The target is a bacterial DUF3601 domain-containing protein.

Target sequence: MPNSFTAFSLKPGQIYRVKAAFVDYDRKEHLVGETWRFVRYNFVPYDDGLTLYLEPLNEANGHRVIRLRCAPEDQEAIADHFSDFVEVMNPGSE

Starting nanobody, numbered sequentially along the chain: EVQLVESGGGTVQPGGSLRLSCEVSGTISRNPLWGWDRQAPGKQRELVATINIGGMTDYADSVKGRFAISRDKDKNTVYLEMNNLKPEDTAVYYCDVIWEDIEINRVYLSWGQGTQVTVSS

Predicted starting complex, target first:
């Protein structure tokens, strides 16, 4: 069964792993294997701007962001089909 | 430097109501997202509610329909109205804000010292 979700439906506290590479609004590359804990999102409709606040698993300096501009010419398709790009990471249960 | 000071905690009976307040001071540059987290003894911190600069809100499933976050921009104060309180809502409640410093492109999370909410059964 596919586990389909958008960027707006990420769960706070859940760990995710990038499974397909993508480029965000800041032109940063997010490569397969990148992992983080999702903290919360901020969506500002005036800018079509979705910011995902992330916490790296093993870094001291706190939070990182992924910016997705939710417009067809930018990252709308990535945000709408975010489960194509990231997956829930279930550590230790296997 | 951002400071957050919570108030309004206390002890109530199940079914009761409380309103928490959070006064925010200091300079916030870009994309502030205000929020309330809570932590019960022996449990992990839980995000409760958020509100952004445009007034959009989001809630944890466990509090939807019972809690309401709001902001008074003139007083730079964030509120959490808690209704139909249950024993499982007992926790220290923290006000926080995530914001961005545009000069160095850094993200900060600031939080207050917390205010105790106790729902006695």

All structures and effects on binding described here were computed by a prediction model, not measured in a lab.

## Variant 1: V107W

V107W, in the binder's CDR3, scored far above the starting design and was kept. Valine had rested against the target's Tyr53 and His63. Tryptophan also reached Val39, Leu54, Glu55 and Arg64, with hydrogen bonds to His63 and the backbones of Leu54 and Arg64. Its broad ring, which carries an NH donor, probably suited this surface by spanning several strands. Nearby, the binder's Asn105 picked up contacts too.

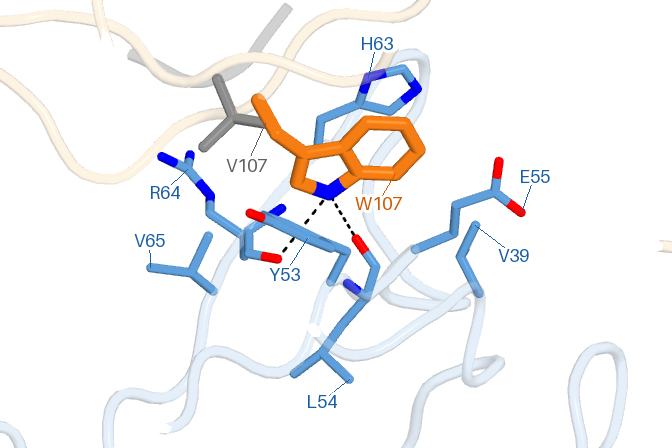
V107W beside target Val39, Tyr53, Leu54, Glu55, His63 and Arg64, with the old side chain gray, the new one orange and target residues blue. Each close-up shows one of several predicted models, with close polar atoms joined by dashes; some don't hold up in repeat predictions, and the text doesn't count them.

## Variant 2: W107H

With W107H, the design scored far below the best design so far, so tryptophan stayed. Histidine still touched the target's Tyr53, Leu54 and His63 and made hydrogen bonds, but it lost the packing against Val39, Glu55 and Arg64 and the bond to Leu54's backbone. A smaller aromatic donor apparently covered too little of the site.

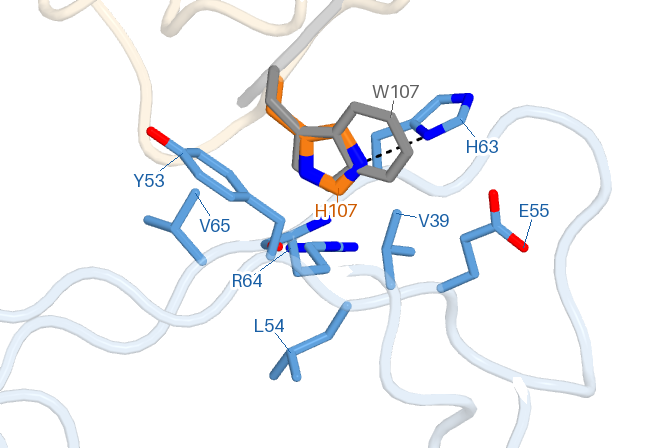
W107H with target Val39, Tyr53, Leu54, Glu55, His63 and Arg64.

## Variant 3: G54F, N105Y, L109R

Together, G54F, N105Y and L109R scored above the best design so far, and all were carried forward. In CDR2, where glycine had made no stable contact, Phe54 lay against the target's Val44, Pro45 and Tyr46, a hydrophobic patch suited to a ring. In CDR3, Tyr105 traded asparagine's hydrogen bonds to target Asp26 and Arg67 for packing on Asp26 and Lys28, plus a backbone-to-backbone bond with Val65. Arg109 put a positive charge near the target's Arg40, normally unfavorable. The new rings are plausible sources of the gain, though neither was tested alone.

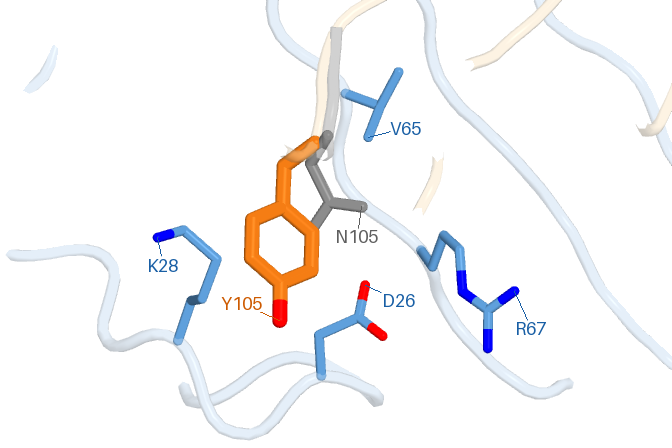
N105Y with target Asp26, Lys28, Val65 and Arg67.

## Variant 4: R106E, R109Y

The CDR3 pair R106E and R109Y scored below the best design so far and was dropped. Reversing the charge at 106 replaced a salt bridge to the target's Glu59 with one to Arg64, while Tyr109 only grazed target Arg40 and His63. Both mutations removed like-charge pairings, so electrostatics did not explain the decline. The binder's Leu33 did lose contact with target Tyr53.

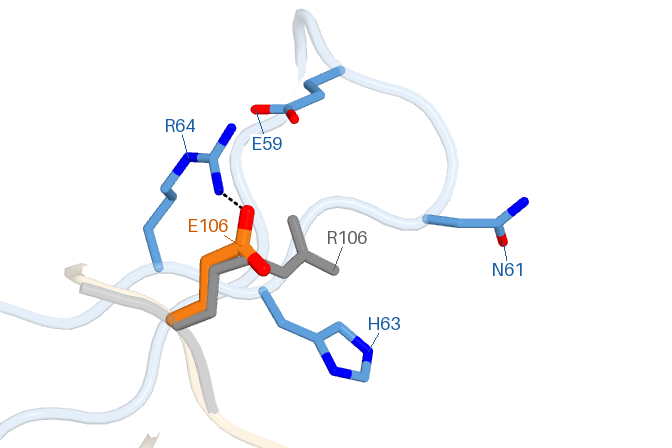
R106E with target Glu59, His63 and Arg64.

## Variant 5: M56S

M56S, in CDR2, scored about level with the best design so far and was not adopted. Methionine had packed against the target's Phe43 and Pro45, which the short, polar serine hardly reached. The hydrogen bond from the binder's Glu100 to target Thr51 also disappeared. Neither interaction seemed essential.

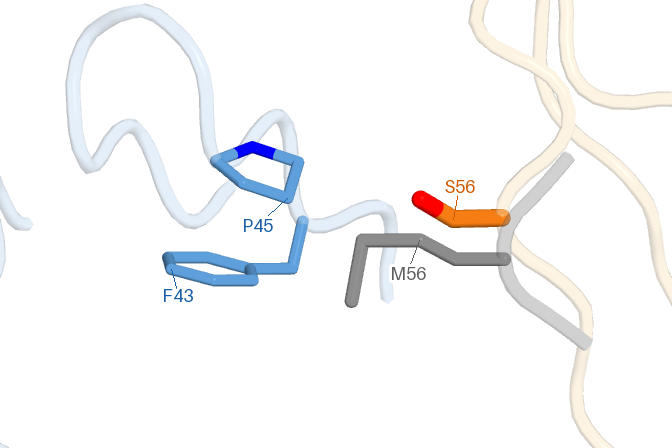
M56S with target Phe43 and Pro45.

## Variant 6: D96L, R109G

Combining D96L and R109G in CDR3 gave a variant that scored below the best design so far and was discarded. Leucine could not replace Asp96's salt bridge to the target's Arg40, and Gly109 made no lasting contact. The binder's Leu33 also came off Arg40, and Leu47 off target Pro12. Losing the salt bridge was a likely cause, although glycine's flexibility may have contributed.

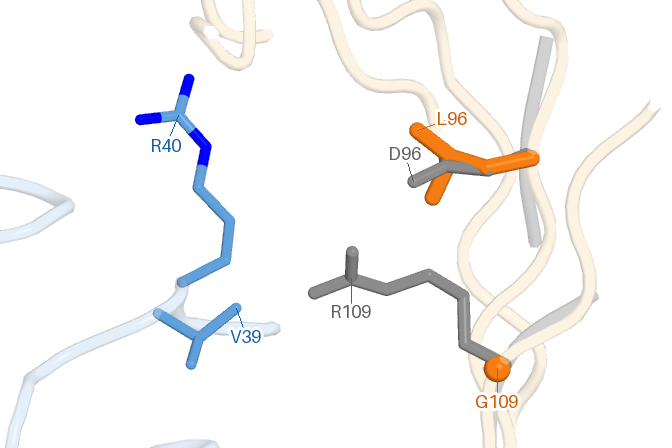
D96L and R109G with target Val39 and Arg40.

## Variant 7: W107V

The reversion W107V scored far below the best design so far, and tryptophan was retained. The model could no longer place the binder reliably, so there were no new contacts to interpret. Valine had supported a pose in the starting design, but this later sequence seemed to depend on tryptophan's reach across the target's strands.

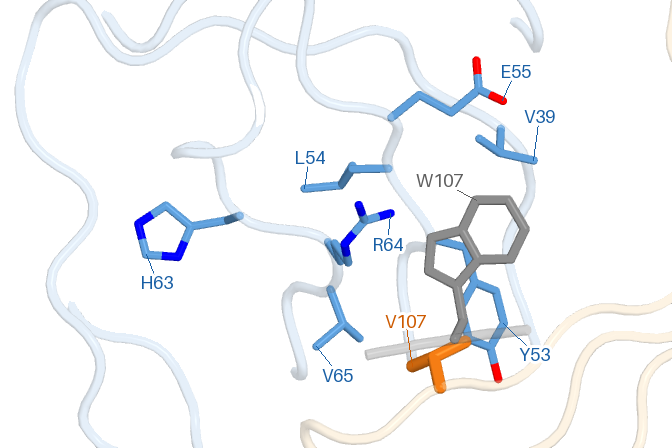
W107V with target Val39, Tyr53, Leu54, Glu55, His63 and Arg64.

## Variant 8: N31H, R106I, R109Q

N31H, R106I and R109Q scored much the same as the best design so far and were left out. In CDR1, His31 kept the backbone hydrogen bond to the target's Asn42 and exchanged the side-chain bond for packing on Val44. Ile106 gave up the bridge to target Glu59 and leaned on His63, while Gln109 only brushed Arg40. The binder's Asp61 gained a salt bridge to target Lys11. Gains and losses may have cancelled.

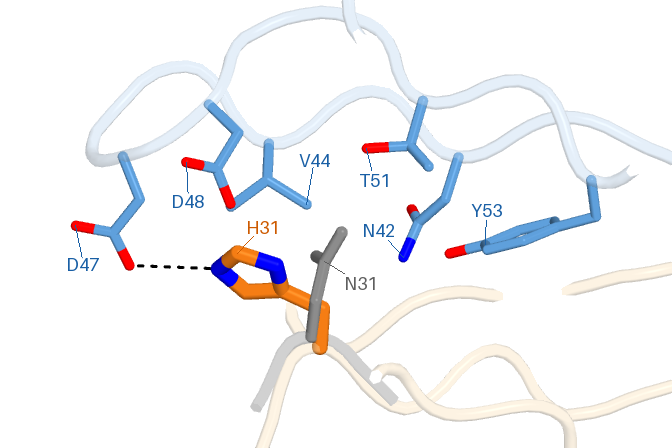
N31H with target Asn42, Val44, Thr51 and Tyr53.

## Variant 9: G35N, Y108N

The variant carrying G35N and Y108N scored on a par with the best design so far, which remained unchanged. In CDR1, Asn35 packed against and hydrogen-bonded to the target's Arg40, which glycine had scarcely touched. CDR3 position 108 only skimmed target His63 with either residue. Arg40 already paired with the binder's Asp37 and Asp96, so another polar partner may have had little to add.

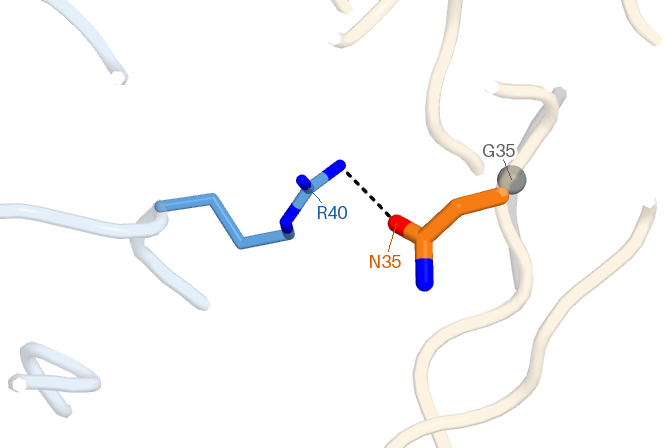
G35N with target Arg40.

## Variant 10: R109M

On its own, R109M scored about even with the best design so far, so arginine stayed. Methionine removed the positive charge beside the target's Arg40 and made only marginal contact there. This suggested that the apparent repulsion cost little, and also that Arg109 contributed little.

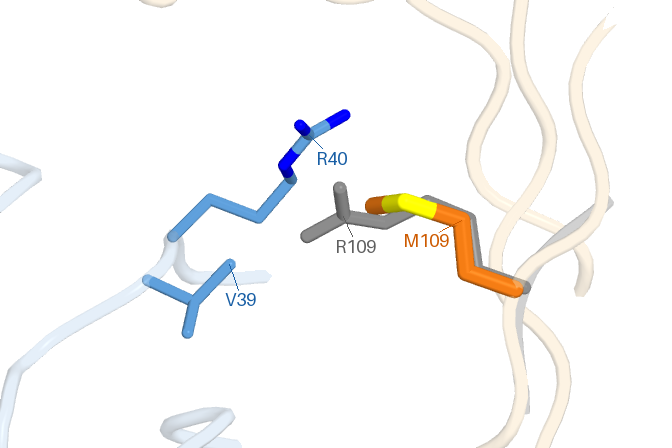
R109M with target Val39 and Arg40.

## Variant 11: I102R, R109H

I102R with R109H, both in CDR3, scored below the best design so far and was rejected. Ile102 had lightly touched the target's Arg67, whereas Arg102 found no stable partner. His109 sat at the fringe of target Arg40 and His63. Elsewhere, the binder's Leu33, Glu100 and Tyr105 lost interactions with target Tyr53, Thr51 and Val65, respectively. A positive charge near Arg67 may have shifted the loop, but the mutations were not separated.

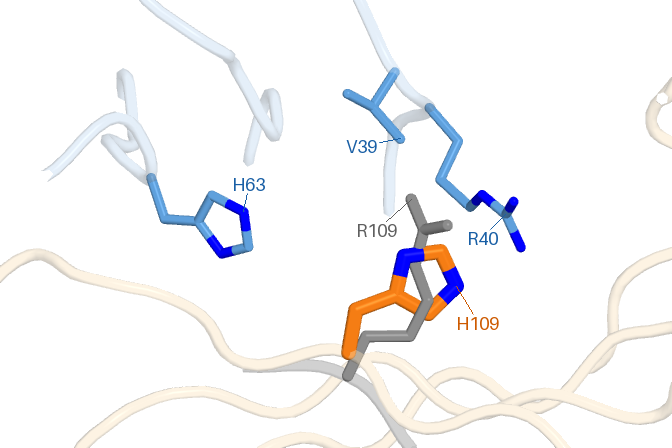
R109H with target Val39, Arg40 and His63.

## Variant 12: G35D, I98F

Pairing G35D with I98F scored no higher or lower than the best design so far, and neither was kept. Asp35 formed a salt bridge to the target's Arg40, but the binder's framework Asp37 lost its own. In CDR3, Phe98 preserved isoleucine's packing on target Arg40 and Tyr53 and added Val39, while the binder's Leu33 left Tyr53. The contacts appeared to have been redistributed without net benefit.

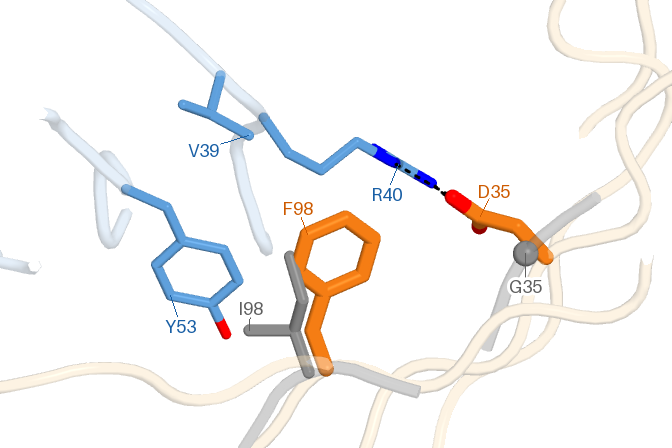
G35D and I98F with target Val39, Arg40 and Tyr53.

## Variant 13: T50D, I104L

T50D and I104L scored above the best design so far, and both were carried forward. The contacts did not explain why. Asp50, in CDR2, was only in slight contact with the target's Arg40, as threonine had been. Leu104, in CDR3, lost isoleucine's backbone hydrogen bond to target Arg64 and gained nothing. Longer-range attraction to Arg40 or a better loop conformation was possible, but remained conjecture.

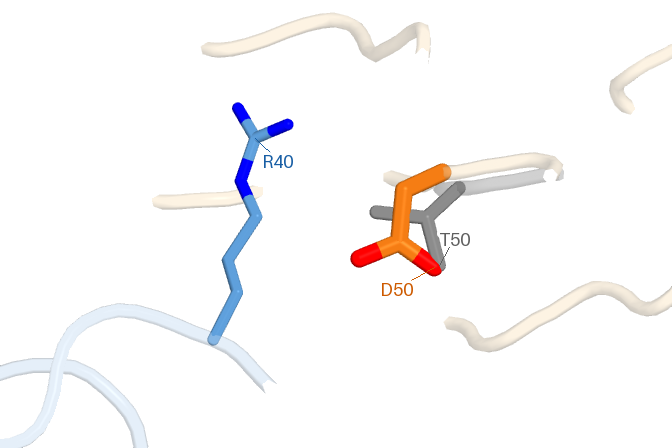
T50D with target Arg40.

## Variant 14: I102V

Trimming CDR3 with I102V scored roughly equal to the best design so far, and isoleucine was retained. Both branched hydrophobic side chains only grazed the target's Arg67, so removing one carbon at this peripheral position probably had little to disturb.

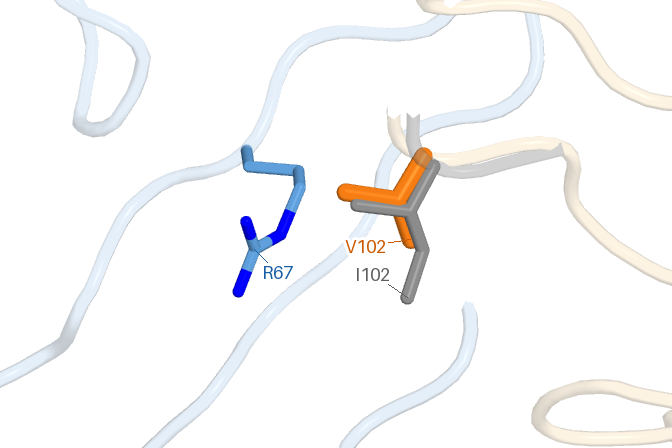
I102V with target Arg67.

## Variant 15: L33Y, N52F, D101S

The combination of L33Y, N52F and D101S scored far below the best design so far and was set aside. In CDR1, Tyr33 hydrogen-bonded to the target's Arg40 but lost leucine's packing on Asn42 and Tyr53. In CDR2, Phe52 touched target Asn42 but could not reproduce asparagine's hydrogen bonds to that residue and the Phe43 backbone. Ser101, in CDR3, just reached target Arg67. Bulky rings probably fitted this strand poorly, though no single mutation could be blamed.

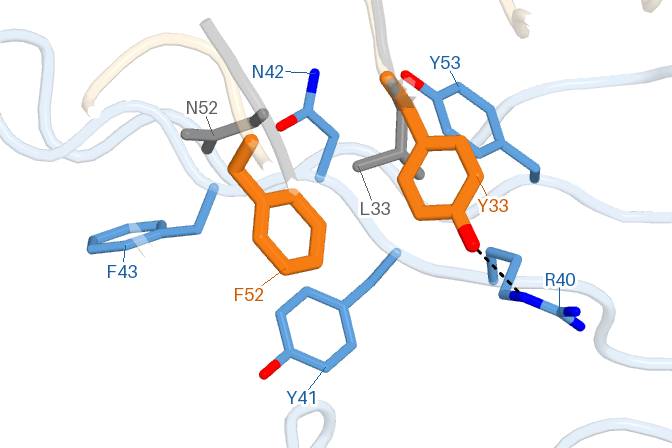
L33Y and N52F with target Arg40, Asn42, Phe43 and Tyr53.

## Variant 16: I102W, R106Y, W107T

Changing CDR3 with I102W, R106Y and W107T scored far below the best design so far, and none was kept. No trustworthy binding pose emerged. Since histidine and valine at 107 had each caused a large drop alone, losing Trp107 was the likeliest cause. The new aromatics at 102 and 106 did not rescue the design, and their own effects were unknown.

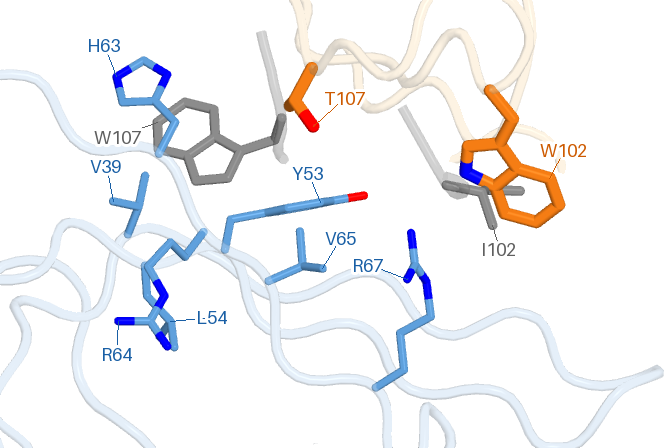
W107T and I102W, laid onto the earlier design's pose, with target Tyr53, His63, Arg64 and Arg67.

## Variant 17: N31S, Y105A

N31S plus Y105A scored below the best design so far and was not retained. Ser31 kept only the backbone hydrogen bond to the target's Asn42. Ala105 lost tyrosine's packing on target Asp26 and Lys28 and its backbone bond to Val65. A new salt bridge from the binder's Asp50 to target Arg40 did not compensate. Because variant 8 had lost Asn31's side-chain bond without an overall decline, the missing tyrosine was the stronger suspect.

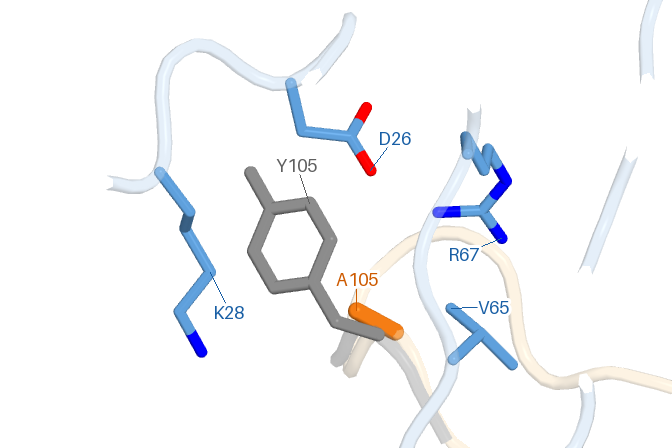
Y105A with target Asp26, Lys28, Val65 and Arg67.

## The final design and what the target wants

The best overall was variant 13, carrying T50D, G54F, I104L, N105Y, V107W and L109R. It scored far above the starting design, with a confidently predicted interface.

Final sequence: EVQLVESGGGTVQPGGSLRLSCEVSGTISRNPLWGWDRQAPGKQRELVADINIFGMTDYADSVKGRFAISRDKDKNTVYLEMNNLKPEDTAVYYCDVIWEDIELYRWYRSWGQGTQVTVSS

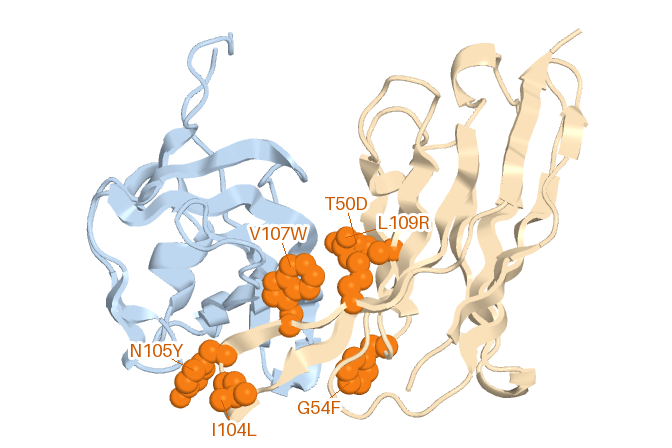
The final complex, with the target pale blue, the binder pale orange and side chains that differ from the start as orange spheres.

Above all, the predictions favored tryptophan at binder position 107, covering the target's strands around Tyr53 and His63 and hydrogen-bonding to their backbone. With less certainty, since the mutations came in groups, they favored an aromatic at 54 against target Val44 and Tyr46, and another at 105 against Asp26 and Lys28.

Around the target's Arg40, the favored arrangement combined the binder's acidic Asp37 and Asp96 with hydrophobic Leu33, Leu47 and Ile98. Beside target Asn42 and Phe43, it had a small hydrogen-bonding residue, the binder's Asn52. Binder positions 56, 102 and 109 each tolerated a single substitution, and extra partners for Arg40 at position 35 brought no evident gain.

The predictions argued most strongly against shrinking Trp107. They also suggested avoiding bulky rings at 33 and 52 together, removal of the acid at 96, alanine at 105 and a positive charge at 102, although each was seen only alongside other mutations.